Side-chain substitutions in a minibinder against a GNAT acetyltransferase

A tryptophan in a loop of the target, an actinomycete acetyltransferase of the GNAT family, is the landmark of this site. The 67-residue starting binder gathers several side chains around it and pairs one of its own strands with a target strand nearby. All structures and binding effects described here are inferred by computation, and none has been observed in an experiment.

Target sequence: MHDENRRAVADVAPLDDQRRYVPALAARYLLLSLREGIWHSMAVCADDTVVGHIMWGRDEDGSYWLGGTMIDGTEQGKGVGRAAVRTLMEWPAQHEGCQELRLSYHPDNAVAARLYASVGFQPTTVSSGDEVVASLSVLDGHPKALNSPSP

Starting binder sequence: QRRYATPRQLANGNYILAVTLEDDDFDDGRRVSLEFEVPAEFFERLAKKGLTPEEIARAYFAYLRNQ

Structure prediction before any mutation:
């Protein structure tokens, strides 16, 4: 049984040229989240309208991964993706034992690179397949970027 | 400066919880929130003990973390 939010999230699609770097529909991420205990999907909403997808997962060392960030192409360029990432970042960082937030993106995906840099993620030398891993250190229960003024 | 909206109950009995950064108004005046589903039994057990939606959300993420 699907409620309206799950159907709306499944239909979220990126801009056409972004399909080189991300799935054609957020439905792929919802399927990954059905896997036992790894990814946990959230709907990104602007007021009462589903406009995107984001998900989180816990690493074995207590650090958190952000993934599956996709804002519908019709809603991009409005700051929604940055707001979604910021909201999720602050939440997991308050959990006991969280030392780092991590994510990955294709290095040629300039939109993703700019988004994550704007919230304080720094690329590392580590790769996940074709993607660059970026991280953000957690201090005193807060990510450093959330304690600084946003651009 | 997180806020938790009033939970909504789905047709399958589960609950949708939402969290929003309090100070986020964006270009078109809409507020961005993250919504997630919590199983009915989990939500109702904790709500009967008097936990707020925020407390239930924190408990649920701690539960998922320990799976």
């Amino acid at each position: 049984m699907h409620d309206e939010n799950r159907r709306a999230v499944a239909d979220v699609a990126p801009l056409d040229d972004q399909r080189r770097y991300v799935p054609a529909l957020a439905a792929r991420y919802l399927l990954l989240s059905l896997r036992e205990g790894i990814w946990h999907s959230m709907a990104v909403c602007a007021d009462d309208t589903v406009v995107g997808h984001i998900m989180w997962g816990r690493d074995e060392d207590g650090s958190y991964w952000l993934g599956g960030t996709m804002i519908d192409g019709t809603e991009q360029g409005k700051g929604v993706g940055r707001a979604a990432v910021r909201t999720l970042m602050e939440w997991p960082a308050q959990h006991e034992g969280c030392q780092e937030l991590r994510l990955s993106y294709h290095p040629d995906n300039a939109v993703a690179a700019r988004l994550y840099a704007s919230v304080g993620f720094q690329p590392t030398t580590v790769s996940s397949g074709d993607e660059v891993v970026a991280s953000l250190s957690v201090l005193d229960g807060h990510p450093k970027a959330l304690n600084s003024p946003s651009p | 400066q997180r806020r938790y909206a009033t939970p909504r109950q789905l047709a399958n009995g589960n609950y949708i919880l939402a969290v929003t950064l309090e100070d986020d108004d964006f270009d078109d005046g809409r507020r961005v929130s993250l919504e997630f589903e919590v199983p009915a039994e989990f939500f109702e057990r904790l709500a009967k003990k008097g936990l707020t939606p925020e407390e239930i959300a924190r408990a649920y993420f701690a539960y998922l973390r320990n799976q």

Each step modifies the running best, initially the starting binder, and is compared with it. Substitutions always refer to the binder.

The first step combines D27E and R58H. Loop residue Asp27 rests against the target's Lys78, and the binder's helical Arg58 grazes target Gln94. As for this pair, the binder is predicted to end up binding about as well as before. Glu27 only brushes Gly77 and Lys78, while His58 meets the landmark Trp91. Neither substitution is kept.

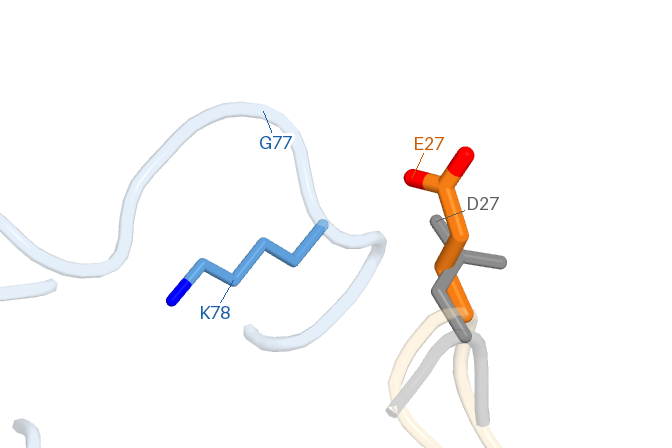
D27E beside target Gly77 and Lys78, with the old side chain gray, the new one orange and target residues blue. Dashes in these pictures mark polar contacts in a single prediction; the text follows the consensus of the predictions, so the two can differ.

Next come F36E and F61L. Phe36, on the pairing strand, touches the target's Met42 and Trp91, and helical Phe61 touches both of these and Trp56. In this variant, the modelled bond with the target is weaker than in the running best. Glu36 makes only glancing contacts, and Leu61 keeps the tryptophans but loses Met42. Putting a charge into a thinned hydrophobic cluster is probably costly, although this step cannot separate the two changes.

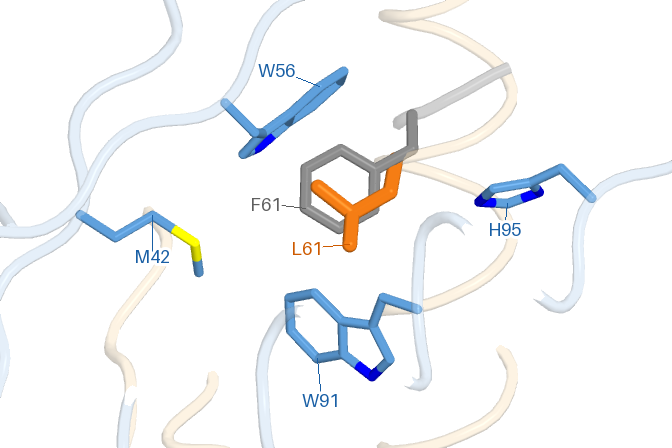
F61L with target Met42, Trp56, Trp91 and His95.

V19M and L34V alter two strands. Val19 touches the target's Trp91, and Leu34 sits in a pocket lined by target Met42, Val44, Ile54, Ala84, Thr87 and Leu88. No effect on affinity is expected, and the pair is set aside. Met19 still meets Trp91, while Val34 no longer reaches Val44 or Leu88. The pocket appears to accept a smaller aliphatic residue, at least alongside Met19.

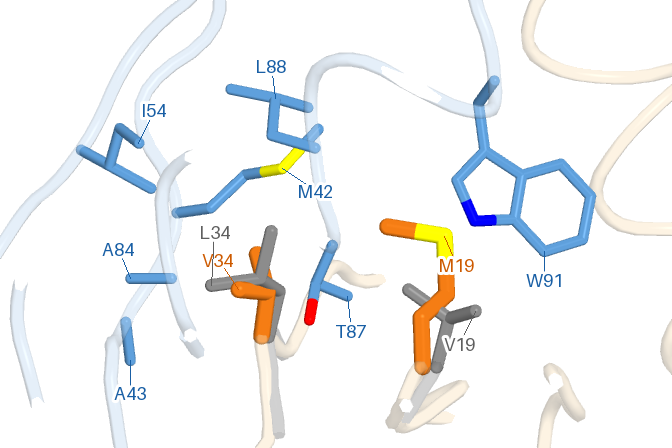
L34V and V19M among target Met42, Ile54, Ala84, Thr87, Leu88 and Trp91.

L21T is paired with R31F. Strand residue Leu21 lies against the target's helical Arg86 and Thr87, and loop residue Arg31 hydrogen-bonds to target Asp47 through its backbone. The pair likely leaves complex formation unaffected and is not retained. Thr21 gains a backbone hydrogen bond to Thr87, while the salt bridge from binder Asp24 to Arg86 disappears. Phe31 preserves the bonds to Asp47, presumably because they need only the main chain.

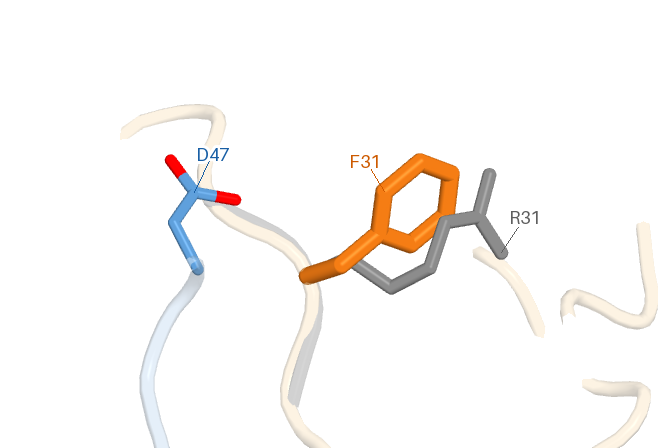
R31F next to target Asp47.

L21H and F61Q replace the same leucine and the phenylalanine that spans target Met42, Trp56 and Trp91. The predicted interaction with the target is essentially unaffected, so the running best stands. His21 shifts to Glu90, and Gln61 stays against both tryptophans. An aromatic ring thus seems dispensable at position 61.

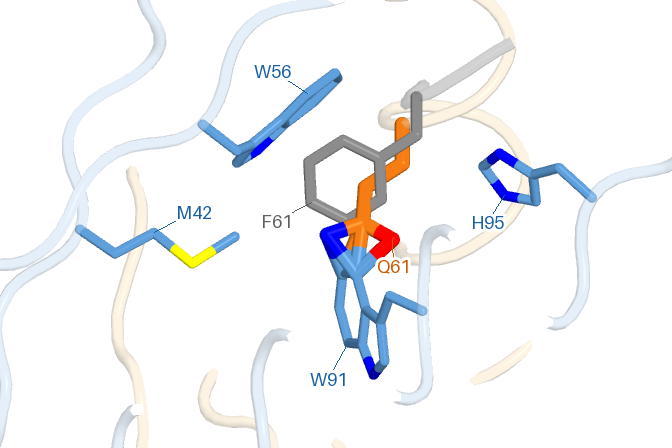
F61Q with target Met42, Trp56, Trp91 and His95.

A57F enlarges a helical alanine that directly faces the target's Trp91. With this substitution, the binder is predicted to end up binding worse. Phe57 still touches Trp91 and finds no further partner, while new contacts appear elsewhere, at target His2 and Glu4. The ring may crowd the tryptophan and nudge the binder out of position.

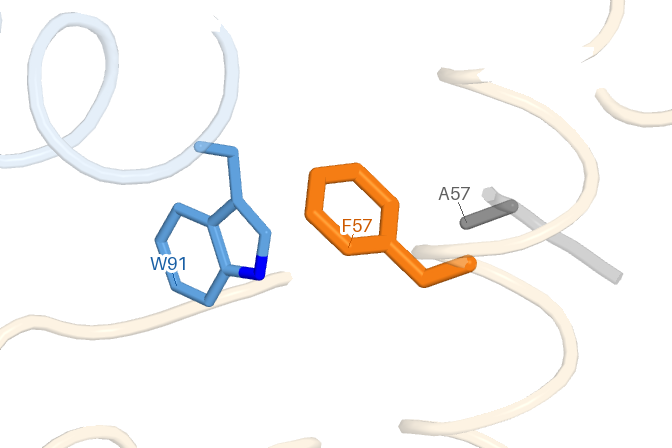
A57F against target Trp91.

V32D changes a valine on the pairing strand that nestles against the target's helical Val80, Ala83 and Ala84. In the V32D variant, the computed bond with the target is weaker than in the running best. Asp32 leaves that patch for Ala46, and the Asp24 bridge to target Arg86 is lost. A nonpolar surface probably offers a carboxylate nothing in return for the water it must shed.

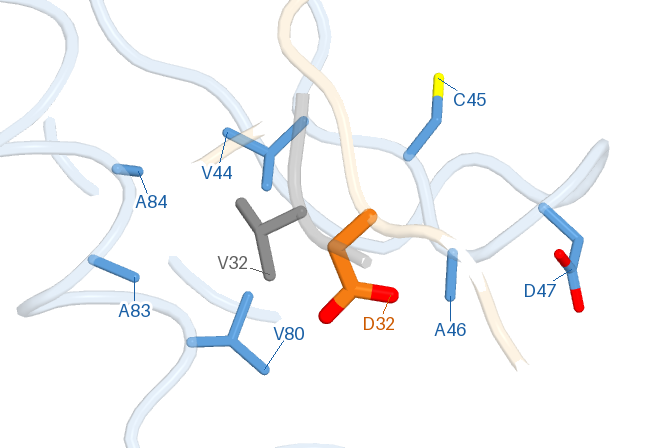
V32D near target Ala46, Val80, Ala83 and Ala84.

L34F revisits the leucine in the pocket between the target's strands and its Ala84 to Leu88 helical segment. The predicted effect on affinity is strongly detrimental. Phe34 touches the same residues as leucine, but binder Phe36 loses Met42, and binder Leu21 and Asp24 both lose Arg86. Since valine was tolerated, the likely problem is bulk, with the rigid ring displacing neighboring parts of the interface.

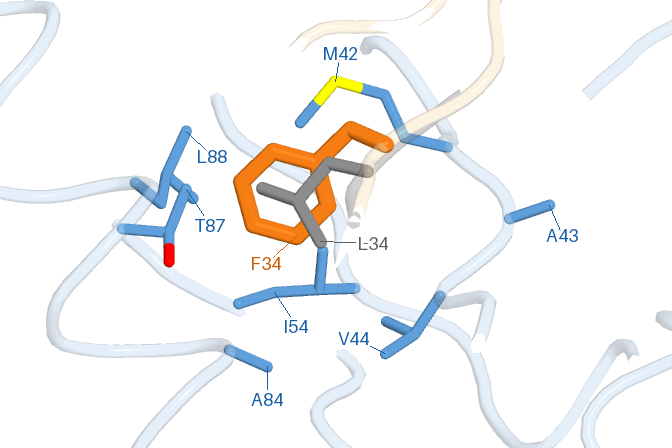
L34F among target Met42, Val44, Ile54, Ala84, Thr87 and Leu88.

E37A and L64V follow. Strand residue Glu37 forms a salt bridge with the target's Arg6 but also lies near the like-charged Asp3, and helical Leu64 touches target His40 and Trp56. The pair likely disfavors complex formation. Ala37 merely skims Met1 and His2, while Val64 keeps both partners. The lost salt bridge or a poorer fit of valine, which is less suited to helices, could be responsible.

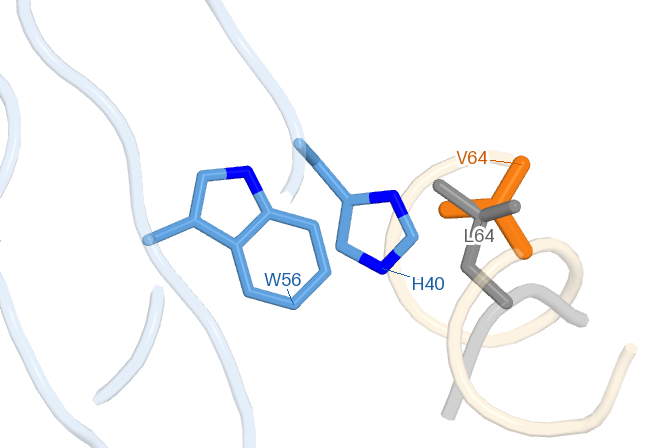
L64V beside target His40 and Trp56.

N12D changes a loop residue with no lasting target contact, and V32M lengthens the valine on target Val80, Ala83 and Ala84. The modelled interaction is about the same, and neither is adopted. Asp12 also makes no lasting contact, while Met32 touches Val44 and Ala83. Set against the aspartate result, this suggests that nonpolar character matters more here than exact shape.

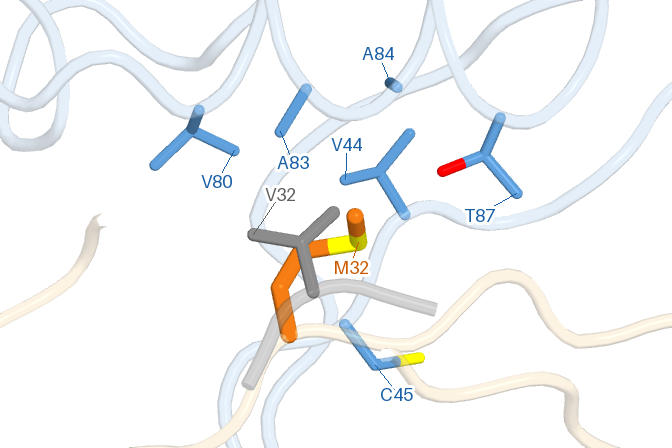
V32M near target Val44, Val80, Ala83 and Ala84.

D28L removes a loop charge that sits close to the target's similarly charged Glu75. As for D28L, the binder is expected to bind about as well as before, so it is not kept. Leu28 touches Gly79 and binder Arg30 gains a salt bridge to Asp47, but binder Asp27 loses Lys78. Any relief from repulsion may be small or offset by this rearrangement.

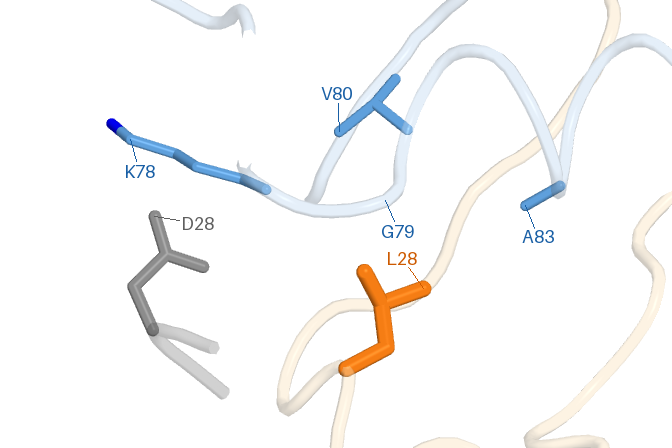
D28L near target Lys78, Gly79, Val80 and Ala83, with the old binder overlaid on the new pose.

V19I and D27P change the valine on target Trp91 and the aspartate on target Lys78. In this variant, the predicted bond with the target is stronger, and it becomes the running best. Ile19 reaches Met42 and Thr87 as well as Trp91, Pro27 rests on Gly79, and binder Asp25 takes over the bridge to Arg86 from Asp24. Fuller hydrophobic packing and a stiffer loop are both plausible causes, and neither is isolated.

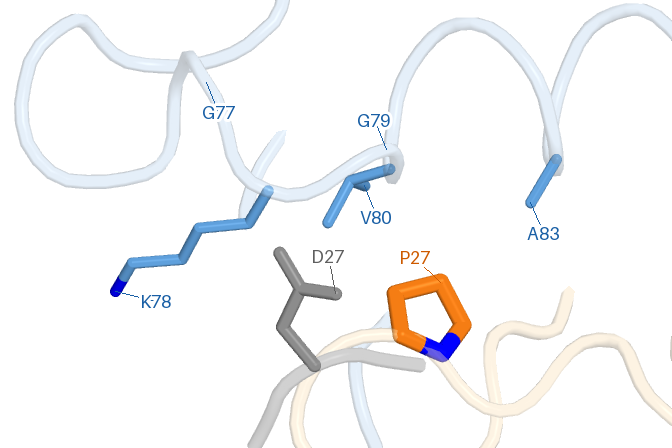
D27P beside target Gly77, Lys78, Gly79, Val80 and Ala83.

R65A shortens a helical arginine that now touches the target's His95, hydrogen-bonds to the backbone of Glu96 and presses against the target's own Arg58. The computed effect on affinity is beneficial, and R65A is carried forward. Ala65 lies against target Trp56, Arg58 and Tyr64, and binder Asn66 gains a hydrogen bond to that arginine. Removing a positive charge from beside another probably lets the helix end settle onto the target.

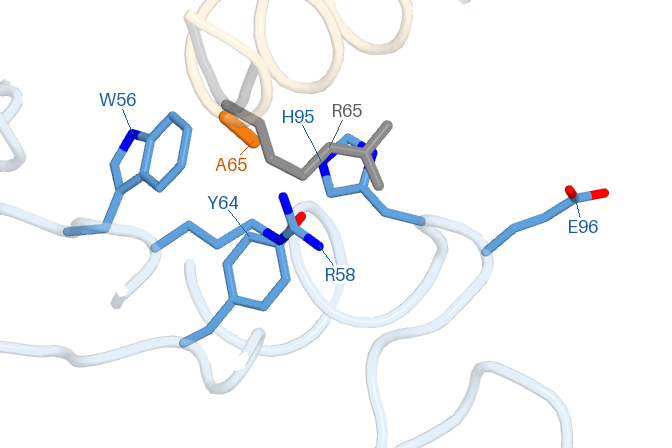
R65A with target Trp56, Arg58, Tyr64, His95 and Glu96.

R30K is combined with E37K. Loop residue Arg30 forms salt bridges with the target's Asp47 and Glu75 while lying near Lys78, and Glu37 now touches target His2 and bonds to the Asp3 backbone. The pair likely leaves complex formation unaffected and is dropped. Lys30 touches Asp47 without either bridge, and Lys37 has only fleeting contacts. These polar links seem to contribute little in this background.

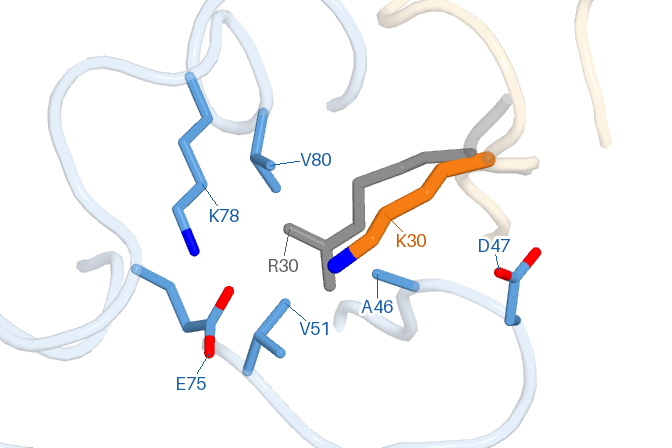
R30K near target Ala46, Asp47, Glu75 and Lys78.

F61L is now made alone, on the phenylalanine that touches target Met42, Trp56 and Trp91. The predicted interaction is unaffected, and Phe61 stays. Leu61 retains all these partners. This points to F36E as the likelier cause of the earlier predicted loss, although the background has since changed.

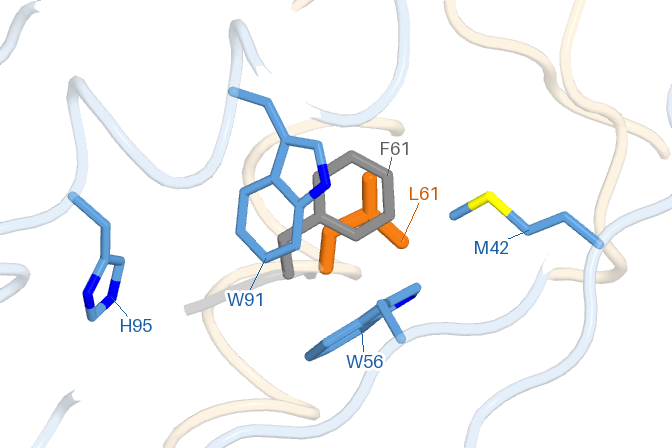
F61L with target Met42, Trp56, Trp91 and His95.

R3F is paired with F26M. Strand residue Arg3 forms a salt bridge with the target's Glu90 and a hydrogen bond with Gln94, and loop residue Phe26 touches target Ala83 and Arg86. With this pair, the binder is predicted to end up binding better, and both are kept. Phe3 spreads over Thr87, Glu90, Trp91 and Pro92, while Met26 moves to Val80. Extra nonpolar cover around Trp91 may outweigh the lost polar bonds, but either substitution could contribute.

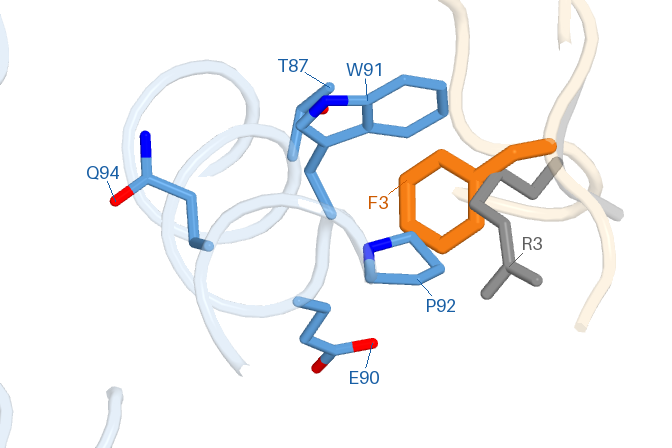
R3F against target Thr87, Glu90, Trp91, Pro92 and Gln94.

The best design overall carries R3F, V19I, F26M, D27P and R65A. It is predicted to bind far better than the starting binder, and its interface is modelled with confidence.

Final binder sequence: QRFYATPRQLANGNYILAITLEDDDMPDGRRVSLEFEVPAEFFERLAKKGLTPEEIARAYFAYLANQ

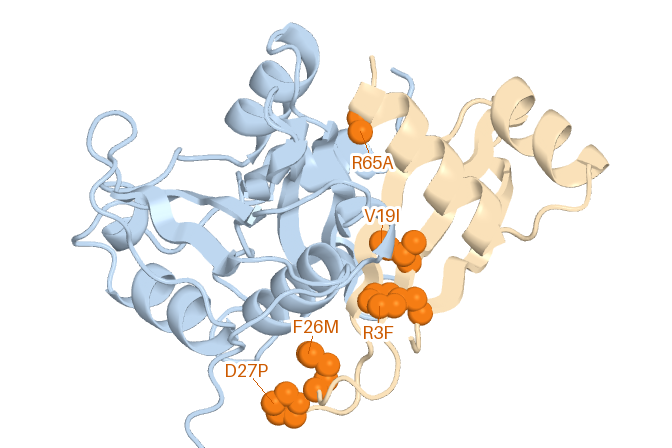
The final complex, with the target pale blue, the binder pale orange and side chains that differ from the start shown as orange spheres.

For this target, the predictions favor a binder strand that pairs through its backbone with target Ala43, Cys45 and Asp47 and presents nonpolar side chains. Position 32 suits valine or methionine, position 34 leucine or possibly valine, and position 36 is best left hydrophobic against Met42. Around the target's Trp91, the favored arrangement has Phe3, Ile19 and a small Ala57, with more latitude at position 61. Leu64 and Ala65 suit the surface around target Trp56. Pro27 and Met26 belong to the favored loop, though each arrived with a partner substitution, and the peripheral salt bridges appear largely negotiable.

The predictions argue against an acidic residue at position 32 and probably at 36, an arginine at 65 beside the target's Arg58, and a bulky ring at 57 or, above all, at 34.